# Fitting a Minibinder to a Site of Mixed Chemistry

How does a small protein grip a surface where oily side chains, charged arginines and exposed backbone lie close together? Nonpolar groups favor burial, while polar groups need partners to replace the water they lose. This is the problem posed by our target, a PsbP C-terminal domain-containing protein from Nocardioides sp. Root190.

Target sequence: MLRTNVQAIEAAVHRPMSPLFQTSATAHAADMTSAENPVDQPLLPTHDLTVVVPRQWVTRRAPERGIAVTARARTVPASGFPPGLVLQTAPRADDPVETLRSQLTDLEVEDSDAFDLEGRPVTYLRFSHRVGVSDVMCEQWRWVVDGAAVTLTASMARDDYADYCDVFEEVAASVEFRPVRRAA

Our starting minibinder has 69 residues and meets the target through three helices and adjoining loops.

Starting sequence: MTEEERFNRAFYRALYRVVKGDPTGLLQFLAFRYGAPLNMDGAEAVAWAREELPEMPQPLLDILAQKRR

In silico complex, binder last:
Amino acid sequence: MLRTNVQAIEAAVHRPMSPLFQTSATAHAADMTSAENPVDQPLLPTHDLTVVVPRQWVTRRAPERGIAVTARARTVPASGFPPGLVLQTAPRADDPVETLRSQLTDLEVEDSDAFDLEGRPVTYLRFSHRVGVSDVMCEQWRWVVDGAAVTLTASMARDDYADYCDVFEEVAASVEFRPVRRAA
Amino acid sequence: MTEEERFNRAFYRALYRVVKGDPTGLLQFLAFRYGAPLNMDGAEAVAWAREELPEMPQPLLDILAQKRR
């Protein structure tokens, strides 16, 4: 049982190579694996949703609740905060930042962007909040597909961001929406 | 005891130490990790957690029960 997930990425980060090499070495999480095809109740009417997550992470699915996958590391970092992610459908919002702000009194948005990720428009937020003693950083990628919002949300302690950001970026880049025919 | 049970115990112990009695922070963790609604009071949040995370230990449920809307 190699420390295949985050530990492998940390090791790769300590071997200085070109940025491209380091990205590939960080993505060297060859310990990544596909989440299975959507279950018999698809999350979207016209697309199958797939994602690649670290193989050694603990995963669960709840498609009846709009959750494609949750995944969390098997080890708890020295920060004490267990890192993880959820990929899910969500209510569509005209202004996701304002929606989060209206729900949370102490939300701090640290970065906001919109770009094409693997050929699809995505909006990205990096925000932080406090969970007890932990300064928690979250990253959220948001797609709108077939009129529905789909989010990937990663959470980790701020002190662990450098150790996990490349893994979460690779997970986000792996999200695919493949058109399918449904019975009419 | 299975490896998954040991893993869950370590996970929830770490979460309990981090949460430090903060029900709002705990609910936000559940929202951003497991999709919990943010606008719940403690009774609603405990009911949600019992249904969606049945392995959650009672000490965390006791913290969550203190959430004010």
């Amino acid at each position: 049982m190699l420390r295949t997930n985050v530990q492998a990425i940390e090791a790769a980060v300590h071997r200085p190579m070109s940025p491209l090499f380091q990205t590939s070495a960080t993505a060297h999480a060859a310990d990544m694996t596909s989440a299975e095809n959507p279950v018999d109740q698809p999350l979207l009417p016209t697309h199958d949703l797939t994602v690649v997550v670290p193989r050694q992470w603990v995963t669960r699915r709840a498609p009846e609740r709009g959750i494609a996958v949750t995944a969390r590391a098997r080890t708890v970092p020295a920060s004490g905060f267990p890192p993880g992610l959820v990929l899910q459908t969500a209510p569509r919002a005209d202004d996701p930042v304002e929606t989060l702000r209206s729900q949370l009194t102490d939300l701090e948005v640290e970065d906001s962007d919109a770009f094409d990720l693997e050929g699809r428009p995505v909006t990205y937020l990096r925000f932080s909040h406090r969970v007890g003693v932990s300064d928690v950083m979250c990253e959220q990628w948001r797609w709108v597909v077939d009129g529905a919002a789909v989010t990937l949300t990663a959470s980790m302690a701020r002190d662990d961001y450098a150790d996990y950001c490349d893994v979460f970026e690779e997970v986000a880049a792996s999200v695919e929406f493949r058109p399918v025919r449904r019975a009419a | 005891m299975t490896e998954e049970e040991r893993f869950n115990r370590a996970f929830y112990r770490a979460l309990y130490r981090v949460v430090k009695g903060d029900p709002t922070g705990l609910l936000q963790f559940l929202a951003f990790r497991y999709g919990a609604p943010l606008n719940m009071d403690g009774a609603e949040a405990v009911a949600w957690a019992r249904e969606e995370l049945p392995e959650m230990p009672q000490p965390l449920l006791d913290i969550l029960a203190q959430k004010r809307r």

Every structure and binding outcome here is computed rather than measured. Each mutant is made from, and compared with, the working design, meaning the best design so far. Mutations always refer to the binder.

## 1. Phe7Asp

Phe7, in the binder's first helix, rests against target Val58, Ala73 and Arg74. So if we introduce Phe7Asp, does binding go down?

Prediction: No, computed binding rises sharply, and this mutant becomes the working design.

Asp7 keeps only the Arg74 contact, while binder Glu51 gains a salt bridge to target Arg65. A carboxylate probably suits this positively charged neighborhood better than an aromatic ring does.

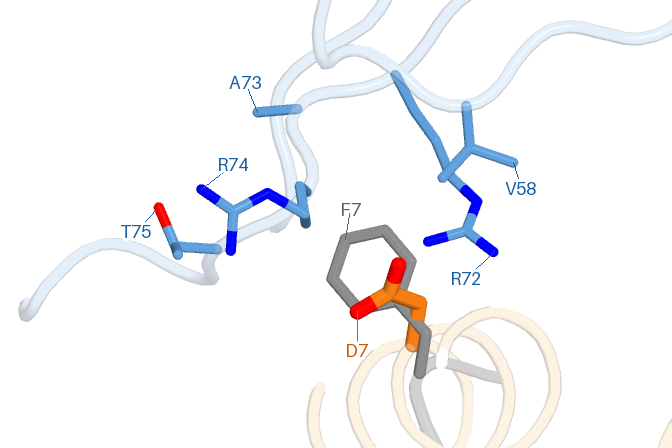
Phe7Asp near target Val58, Ala73 and Arg74, with the old side chain gray, the new one orange and target residues blue. The close-ups each come from a single predicted structure, whose polar contacts are dashed; the text goes by what most predictions agree on, which may be fewer bonds.

## 2. Val18Lys

Further along that helix, binder Val18 touches target Gly80, Phe81 and Val131 and shares a backbone hydrogen bond with Val133. Would dropping Val18Lys from the panel mean missing a better binder?

Prediction: No, it is expected to bind about the same. Val18 stays.

Lysine keeps the backbone bond and the Gly80 contact, and hydrogen-bonds to the backbone of target Ser79. That may offset the lost contacts with Phe81 and Val131.

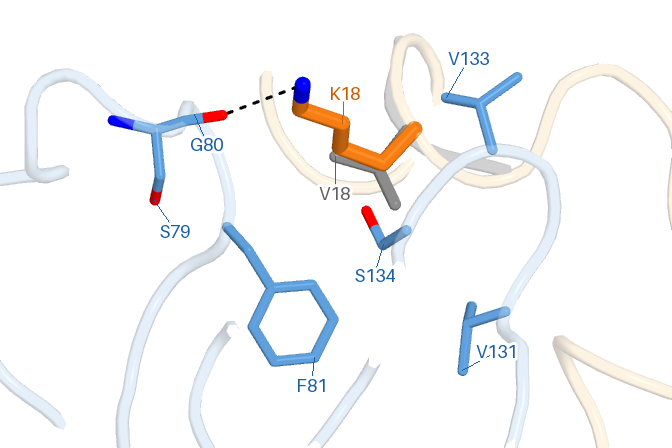
Val18Lys with target Ser79, Gly80, Phe81, Val131 and Val133.

## 3. Glu52Gln

Glu52, in the binder's third helix, forms a salt bridge with target Arg65, and its backbone hydrogen-bonds to Arg60. Is Glu52Gln a poorer binder than the working design?

Prediction: No, it is modelled as equivalent, and we keep Glu52.

Glutamine retains the backbone bond and lies against Arg65, now with a neutral hydrogen bond. The charge here appears dispensable.

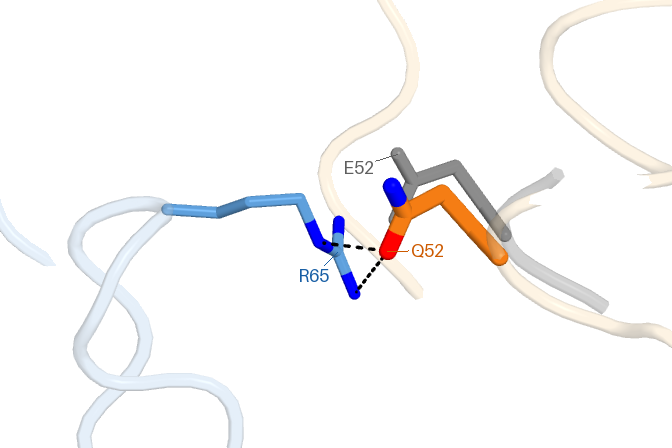
Glu52Gln beside target Arg65.

## 4. Arg33Tyr

Arg33, in the binder's second helix, lies against target Gly84 and Leu85 and hydrogen-bonds to Ser155 and the Pro82 backbone. Does Arg33Tyr leave binding unchanged?

Prediction: No, predicted binding goes down, so Arg33 remains.

Tyrosine touches target Arg72, Phe81 through Gly84, and Ser155, with hydrogen bonds to the backbones of Pro82, Gly84 and Ser155. These plentiful contacts do not explain the decline. Binder Phe32 does lose target Leu100, so the rigid ring may disturb neighboring packing.

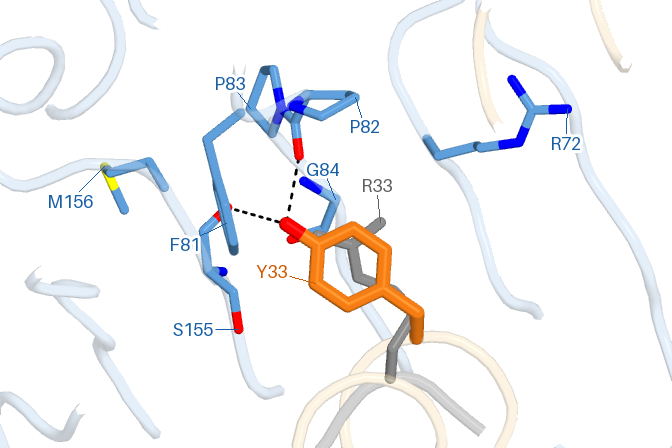
Arg33Tyr among target Arg72, Phe81, Pro82, Gly84 and Ser155.

## 5. Tyr34Leu

Next on the second helix, binder Tyr34 leans on target Thr70. How does Tyr34Leu alter the way the binder recognizes the target?

Prediction: Modelled recognition is essentially unchanged, and Tyr34 is retained.

Leucine gives up Thr70, and its backbone hydrogen-bonds to target Arg65. Among other shifts, binder Glu3 gains a salt bridge to target Arg74 while binder Glu51 loses its bridge to Arg65. The gains and losses may cancel.

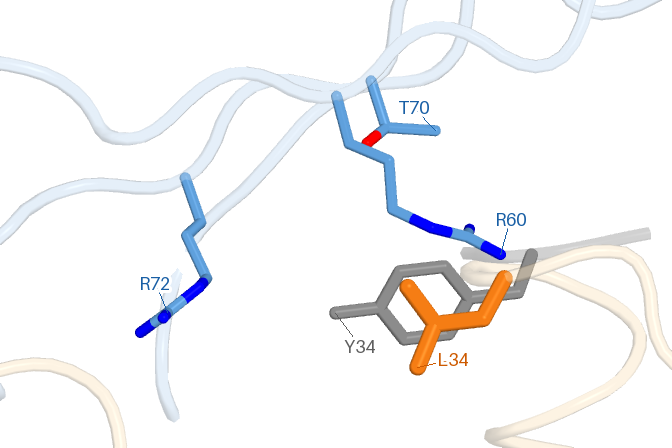
Tyr34Leu with target Arg60, Thr70 and Arg72.

## 6. Asp22Arg

Binder Asp22, in the loop after the first helix, touches target Gly132 and hydrogen-bonds to its backbone. If we introduce Asp22Arg, does binding go down?

Prediction: Yes, computed binding drops steeply. Asp22 stays.

The mutant cannot be placed reliably on the target, so its contacts are unknown. A long, positive side chain may be hard to accommodate near target Arg130.

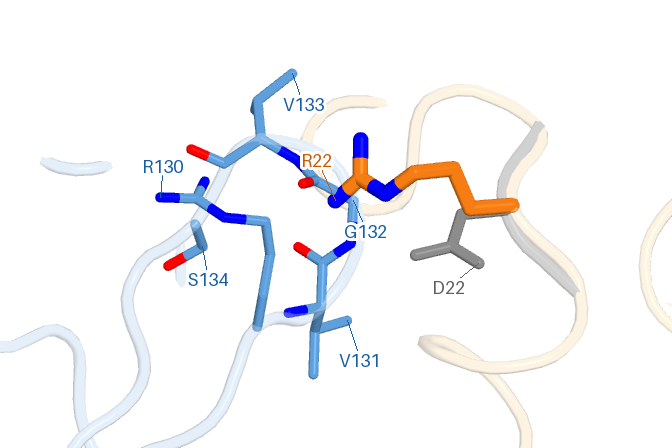
Asp22Arg laid onto the earlier design's pose, near target Arg130, Gly132 and Val133.

## 7. Ala14Leu

Ala14, on the binder's first helix, touches target Val76. Would we miss a better binder by skipping Ala14Leu?

Prediction: No, expected binding is about the same, so we keep alanine.

Leucine reaches target Gly80 and Pro82 as well as Val76, but the backbone bond between binder Val18 and target Val133 disappears. There seems to be room for a larger group, without a net reward for filling it.

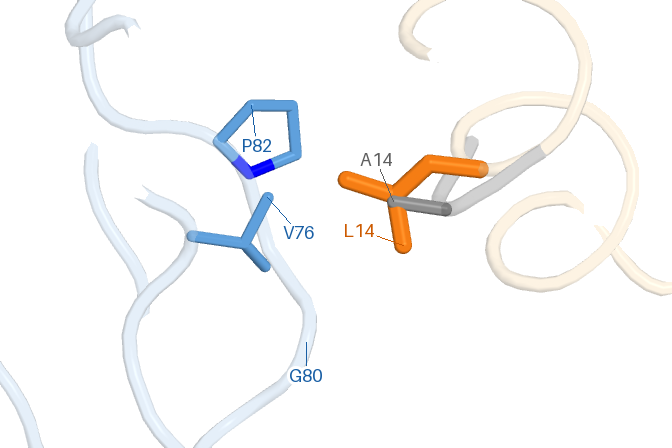
Ala14Leu beside target Val76, Gly80 and Pro82.

## 8. Phe32Lys

Phe32, on the binder's second helix, nestles among target Leu100, Leu104, Phe127 and His129. Is Phe32Lys a poorer binder than the working design?

Prediction: Yes, it is predicted to be far poorer and is set aside.

No trustworthy model of the complex emerges. The likely difficulty is that lysine would have to shed water from its charged tip to enter a largely nonpolar patch.

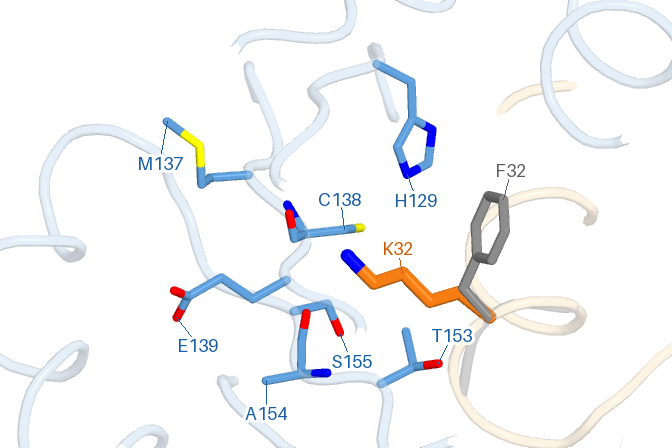
Phe32Lys laid onto the earlier design's pose, near target His129, Met137, Glu139 and Thr153.

## 9. Glu55Lys

In the working design, binder loop residue Glu55 forms a salt bridge with target Arg60. Does Glu55Lys leave binding unchanged?

Prediction: No, modelled binding falls a long way. Glu55 is retained.

The mutant's placement is too uncertain for us to read its contacts. Reversing the charge plausibly turns attraction to Arg60 into repulsion.

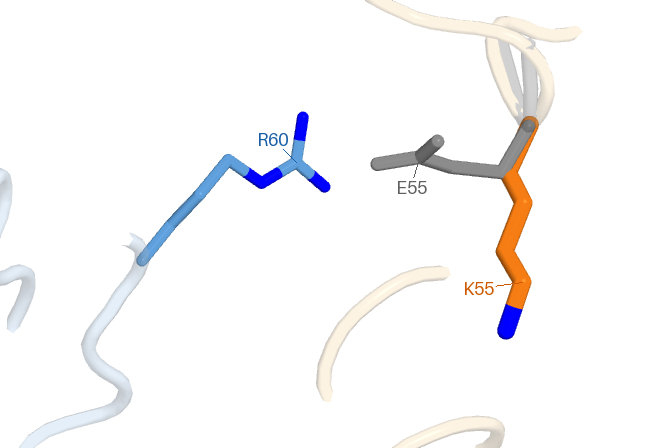
Glu55Lys laid onto the earlier design's pose, beside target Arg60.

## 10. Phe32Met

We return to binder Phe32 and its target partners Leu100, Leu104, Phe127 and His129. How does Phe32Met alter recognition?

Prediction: Computed recognition improves, and the working design becomes Phe7Asp/Phe32Met.

Methionine keeps all those partners except His129. Binder Gln28 also leaves His129, hydrogen-bonding instead to target Gln103 and Thr105, while binder Asp22 loses contact with target Gly132. A flexible, nonpolar chain may let the helix settle more comfortably while still covering the oily patch.

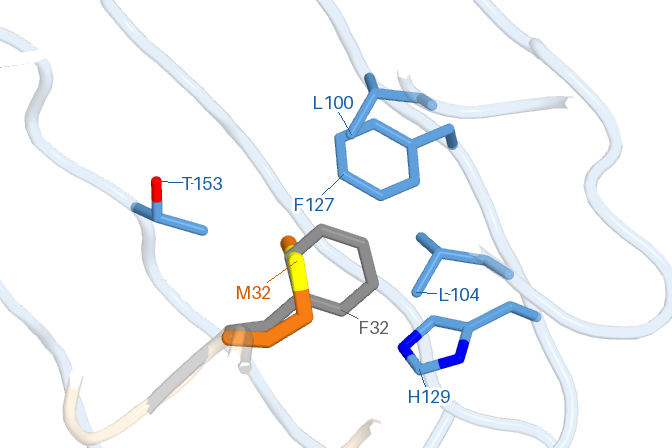
Phe32Met among target Leu100, Leu104, Phe127 and His129.

## 11. Gln28Leu

Binder Gln28, on the second helix, touches target Leu104 and now hydrogen-bonds to the Thr105 side chain and the Gln103 and Thr105 backbones. So does introducing Gln28Leu lower binding?

Prediction: No, predicted binding holds steady. Gln28 stays.

Leucine keeps Leu104 but cannot make those hydrogen bonds. Binder Phe29 and Met32 also lose target Val131 and Leu100, respectively. The contacts do not explain this tolerance, although hydrogen bonds that compete with water often contribute little.

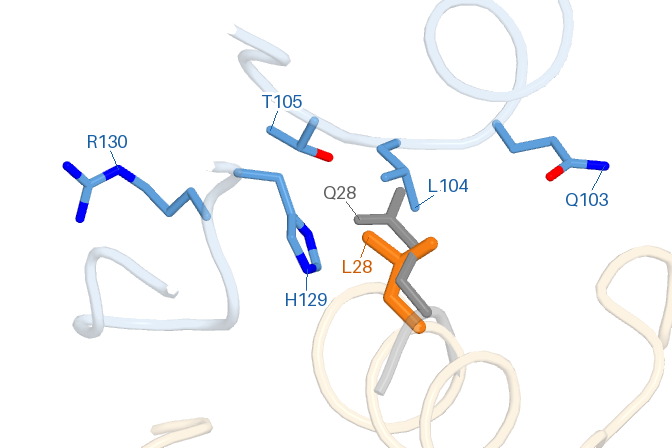
Gln28Leu with target Gln103, Leu104 and Thr105.

## 12. Arg33Glu

Binder Arg33 still contacts target Pro82, Gly84, Leu85 and Ser155. Would leaving out Arg33Glu cost us a better binder?

Prediction: No, it is modelled to bind about equally and is not carried forward.

Glutamate touches Gly84 and Ser155 and hydrogen-bonds to the Gly84 backbone, while binder Tyr34 gains a hydrogen bond to target Arg72. Binder Met32 loses target Leu100 without evident penalty, so losing that contact is unlikely to explain the tyrosine result alone. Flexibility may matter more here than charge.

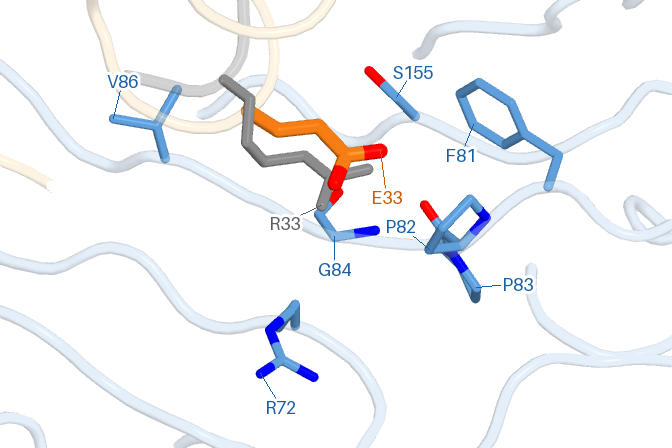
Arg33Glu among target Arg72, Pro82, Gly84 and Ser155.

## 13. Arg17His

Arg17, on the binder's first helix, only grazes target Val133. Is Arg17His a poorer binder than the working design?

Prediction: No, its computed binding is equivalent, and Arg17 remains.

Histidine makes similarly faint contact with Val133. This position probably lies too far toward the rim for the exchange to matter.

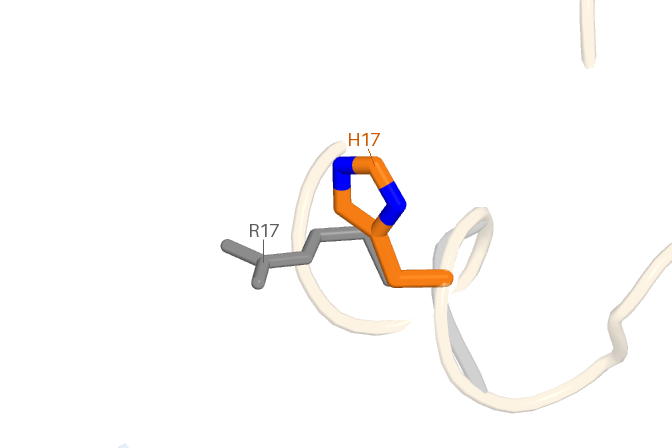
Arg17His, with no target residue close enough to be drawn.

## 14. Val18Ala

Binder Val18 now sits against target Phe81 and Val131, with its backbone bonded to Val133. Does Val18Ala leave binding unchanged?

Prediction: No, predicted binding falls sharply. We keep valine.

Alanine only brushes these residues, and the backbone bond is gone, although binder Asp22 regains target Gly132. Since lysine is tolerated here in the earlier background, the position probably needs more side chain than a methyl group supplies.

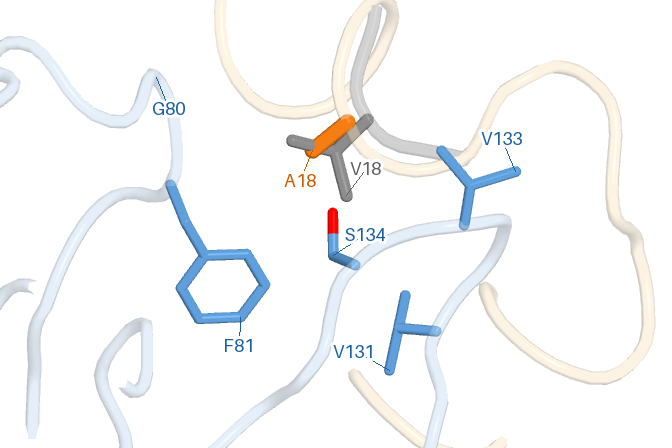
Val18Ala with target Gly80, Phe81, Val131 and Val133.

## 15. Asp7Tyr

In the working design, binder Asp7 touches target Val58 and forms a salt bridge with Arg74. How does Asp7Tyr alter recognition?

Prediction: Modelled recognition worsens, so Asp7 stays.

Tyrosine touches both residues but replaces the salt bridge with a hydrogen bond. Phenylalanine and tyrosine both trail aspartate, which suggests that a small, negative group suits Arg74 better than a ring.

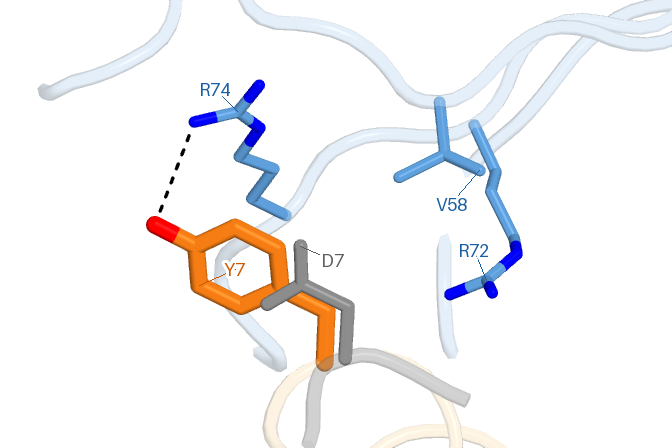
Asp7Tyr beside target Val58, Arg72 and Arg74.

## 16. Lys20Arg

Lys20, in the loop after the binder's first helix, rests on target Val133. If we introduce Lys20Arg, does binding go down?

Prediction: No, it is expected to hold steady, and Lys20 is retained.

Arginine makes the same contact. Both side chains offer a hydrocarbon stem with a positive tip, so Val133 probably meets much the same surface.

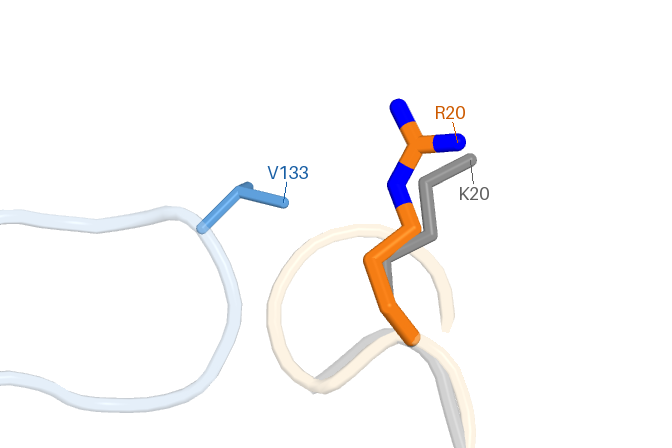
Lys20Arg beside target Val133.

## 17. Glu52Trp

Binder Glu52 still pairs with target Arg65 and bonds through its backbone to Arg60. Would dropping Glu52Trp mean missing a better binder?

Prediction: No, computed binding is about the same. Glu52 stays.

Tryptophan preserves the backbone bond and lies against target Ala62 and Arg65, while binder Met32 loses target Leu100. Glutamate, glutamine and tryptophan all keep the Arg60 bond and cover Arg65, which may be why they are interchangeable.

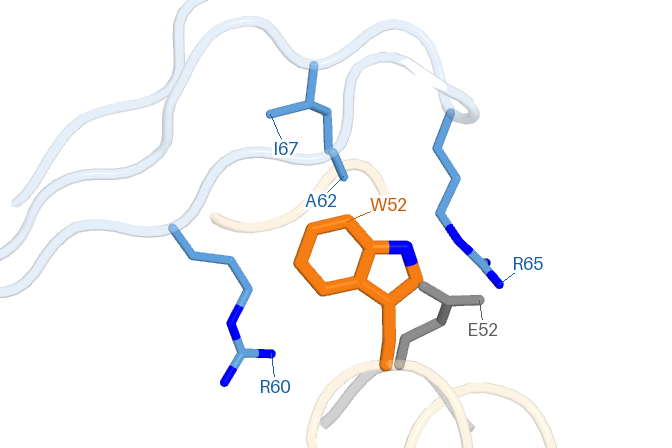
Glu52Trp with target Arg60, Ala62, Arg65 and Ile67.

## What this target wants

The best design overall is Phe7Asp/Phe32Met. It is predicted to bind far better than the starting design, with a confidently modelled interface.

Final sequence: MTEEERDNRAFYRALYRVVKGDPTGLLQFLAMRYGAPLNMDGAEAVAWAREELPEMPQPLLDILAQKRR

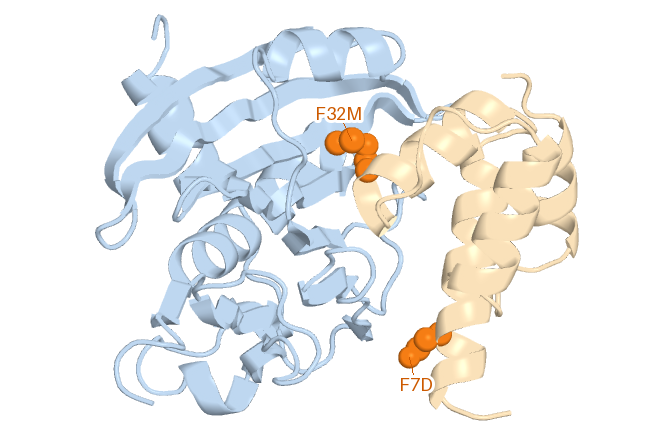
The whole final complex, with the target pale blue, the binder pale orange and the Phe7Asp/Phe32Met side chains as orange spheres.

The predictions favor nonpolar cover for the target's oily patches. Binder Met32 meets target Leu100, Leu104 and Phe127, where it does better than phenylalanine. Binder Val18 meets target Phe81 and Val131 and needs some bulk. Binder Asn8, Phe11, Phe29 and Leu38 also contact the target, but their importance is untested.

They also favor acidic residues at particular places: binder Asp7 facing target Arg74, binder Glu55 near target Arg60, and Asp22 in the binder's loop. Yet an arginine neighbor does not always demand an acid, as binder position 52 shows. Position 33 accepts a flexible side chain of either charge, and positions 14, 17, 20, 28 and 34 tolerate the mutations tried without gain.

The predictions argue against positive charge at binder positions 22, 32 and 55, aromatic rings at 7, tyrosine at 33 and alanine at 18. On this surface they reward matching each side chain to its surroundings, and extra contacts alone bring no assured benefit.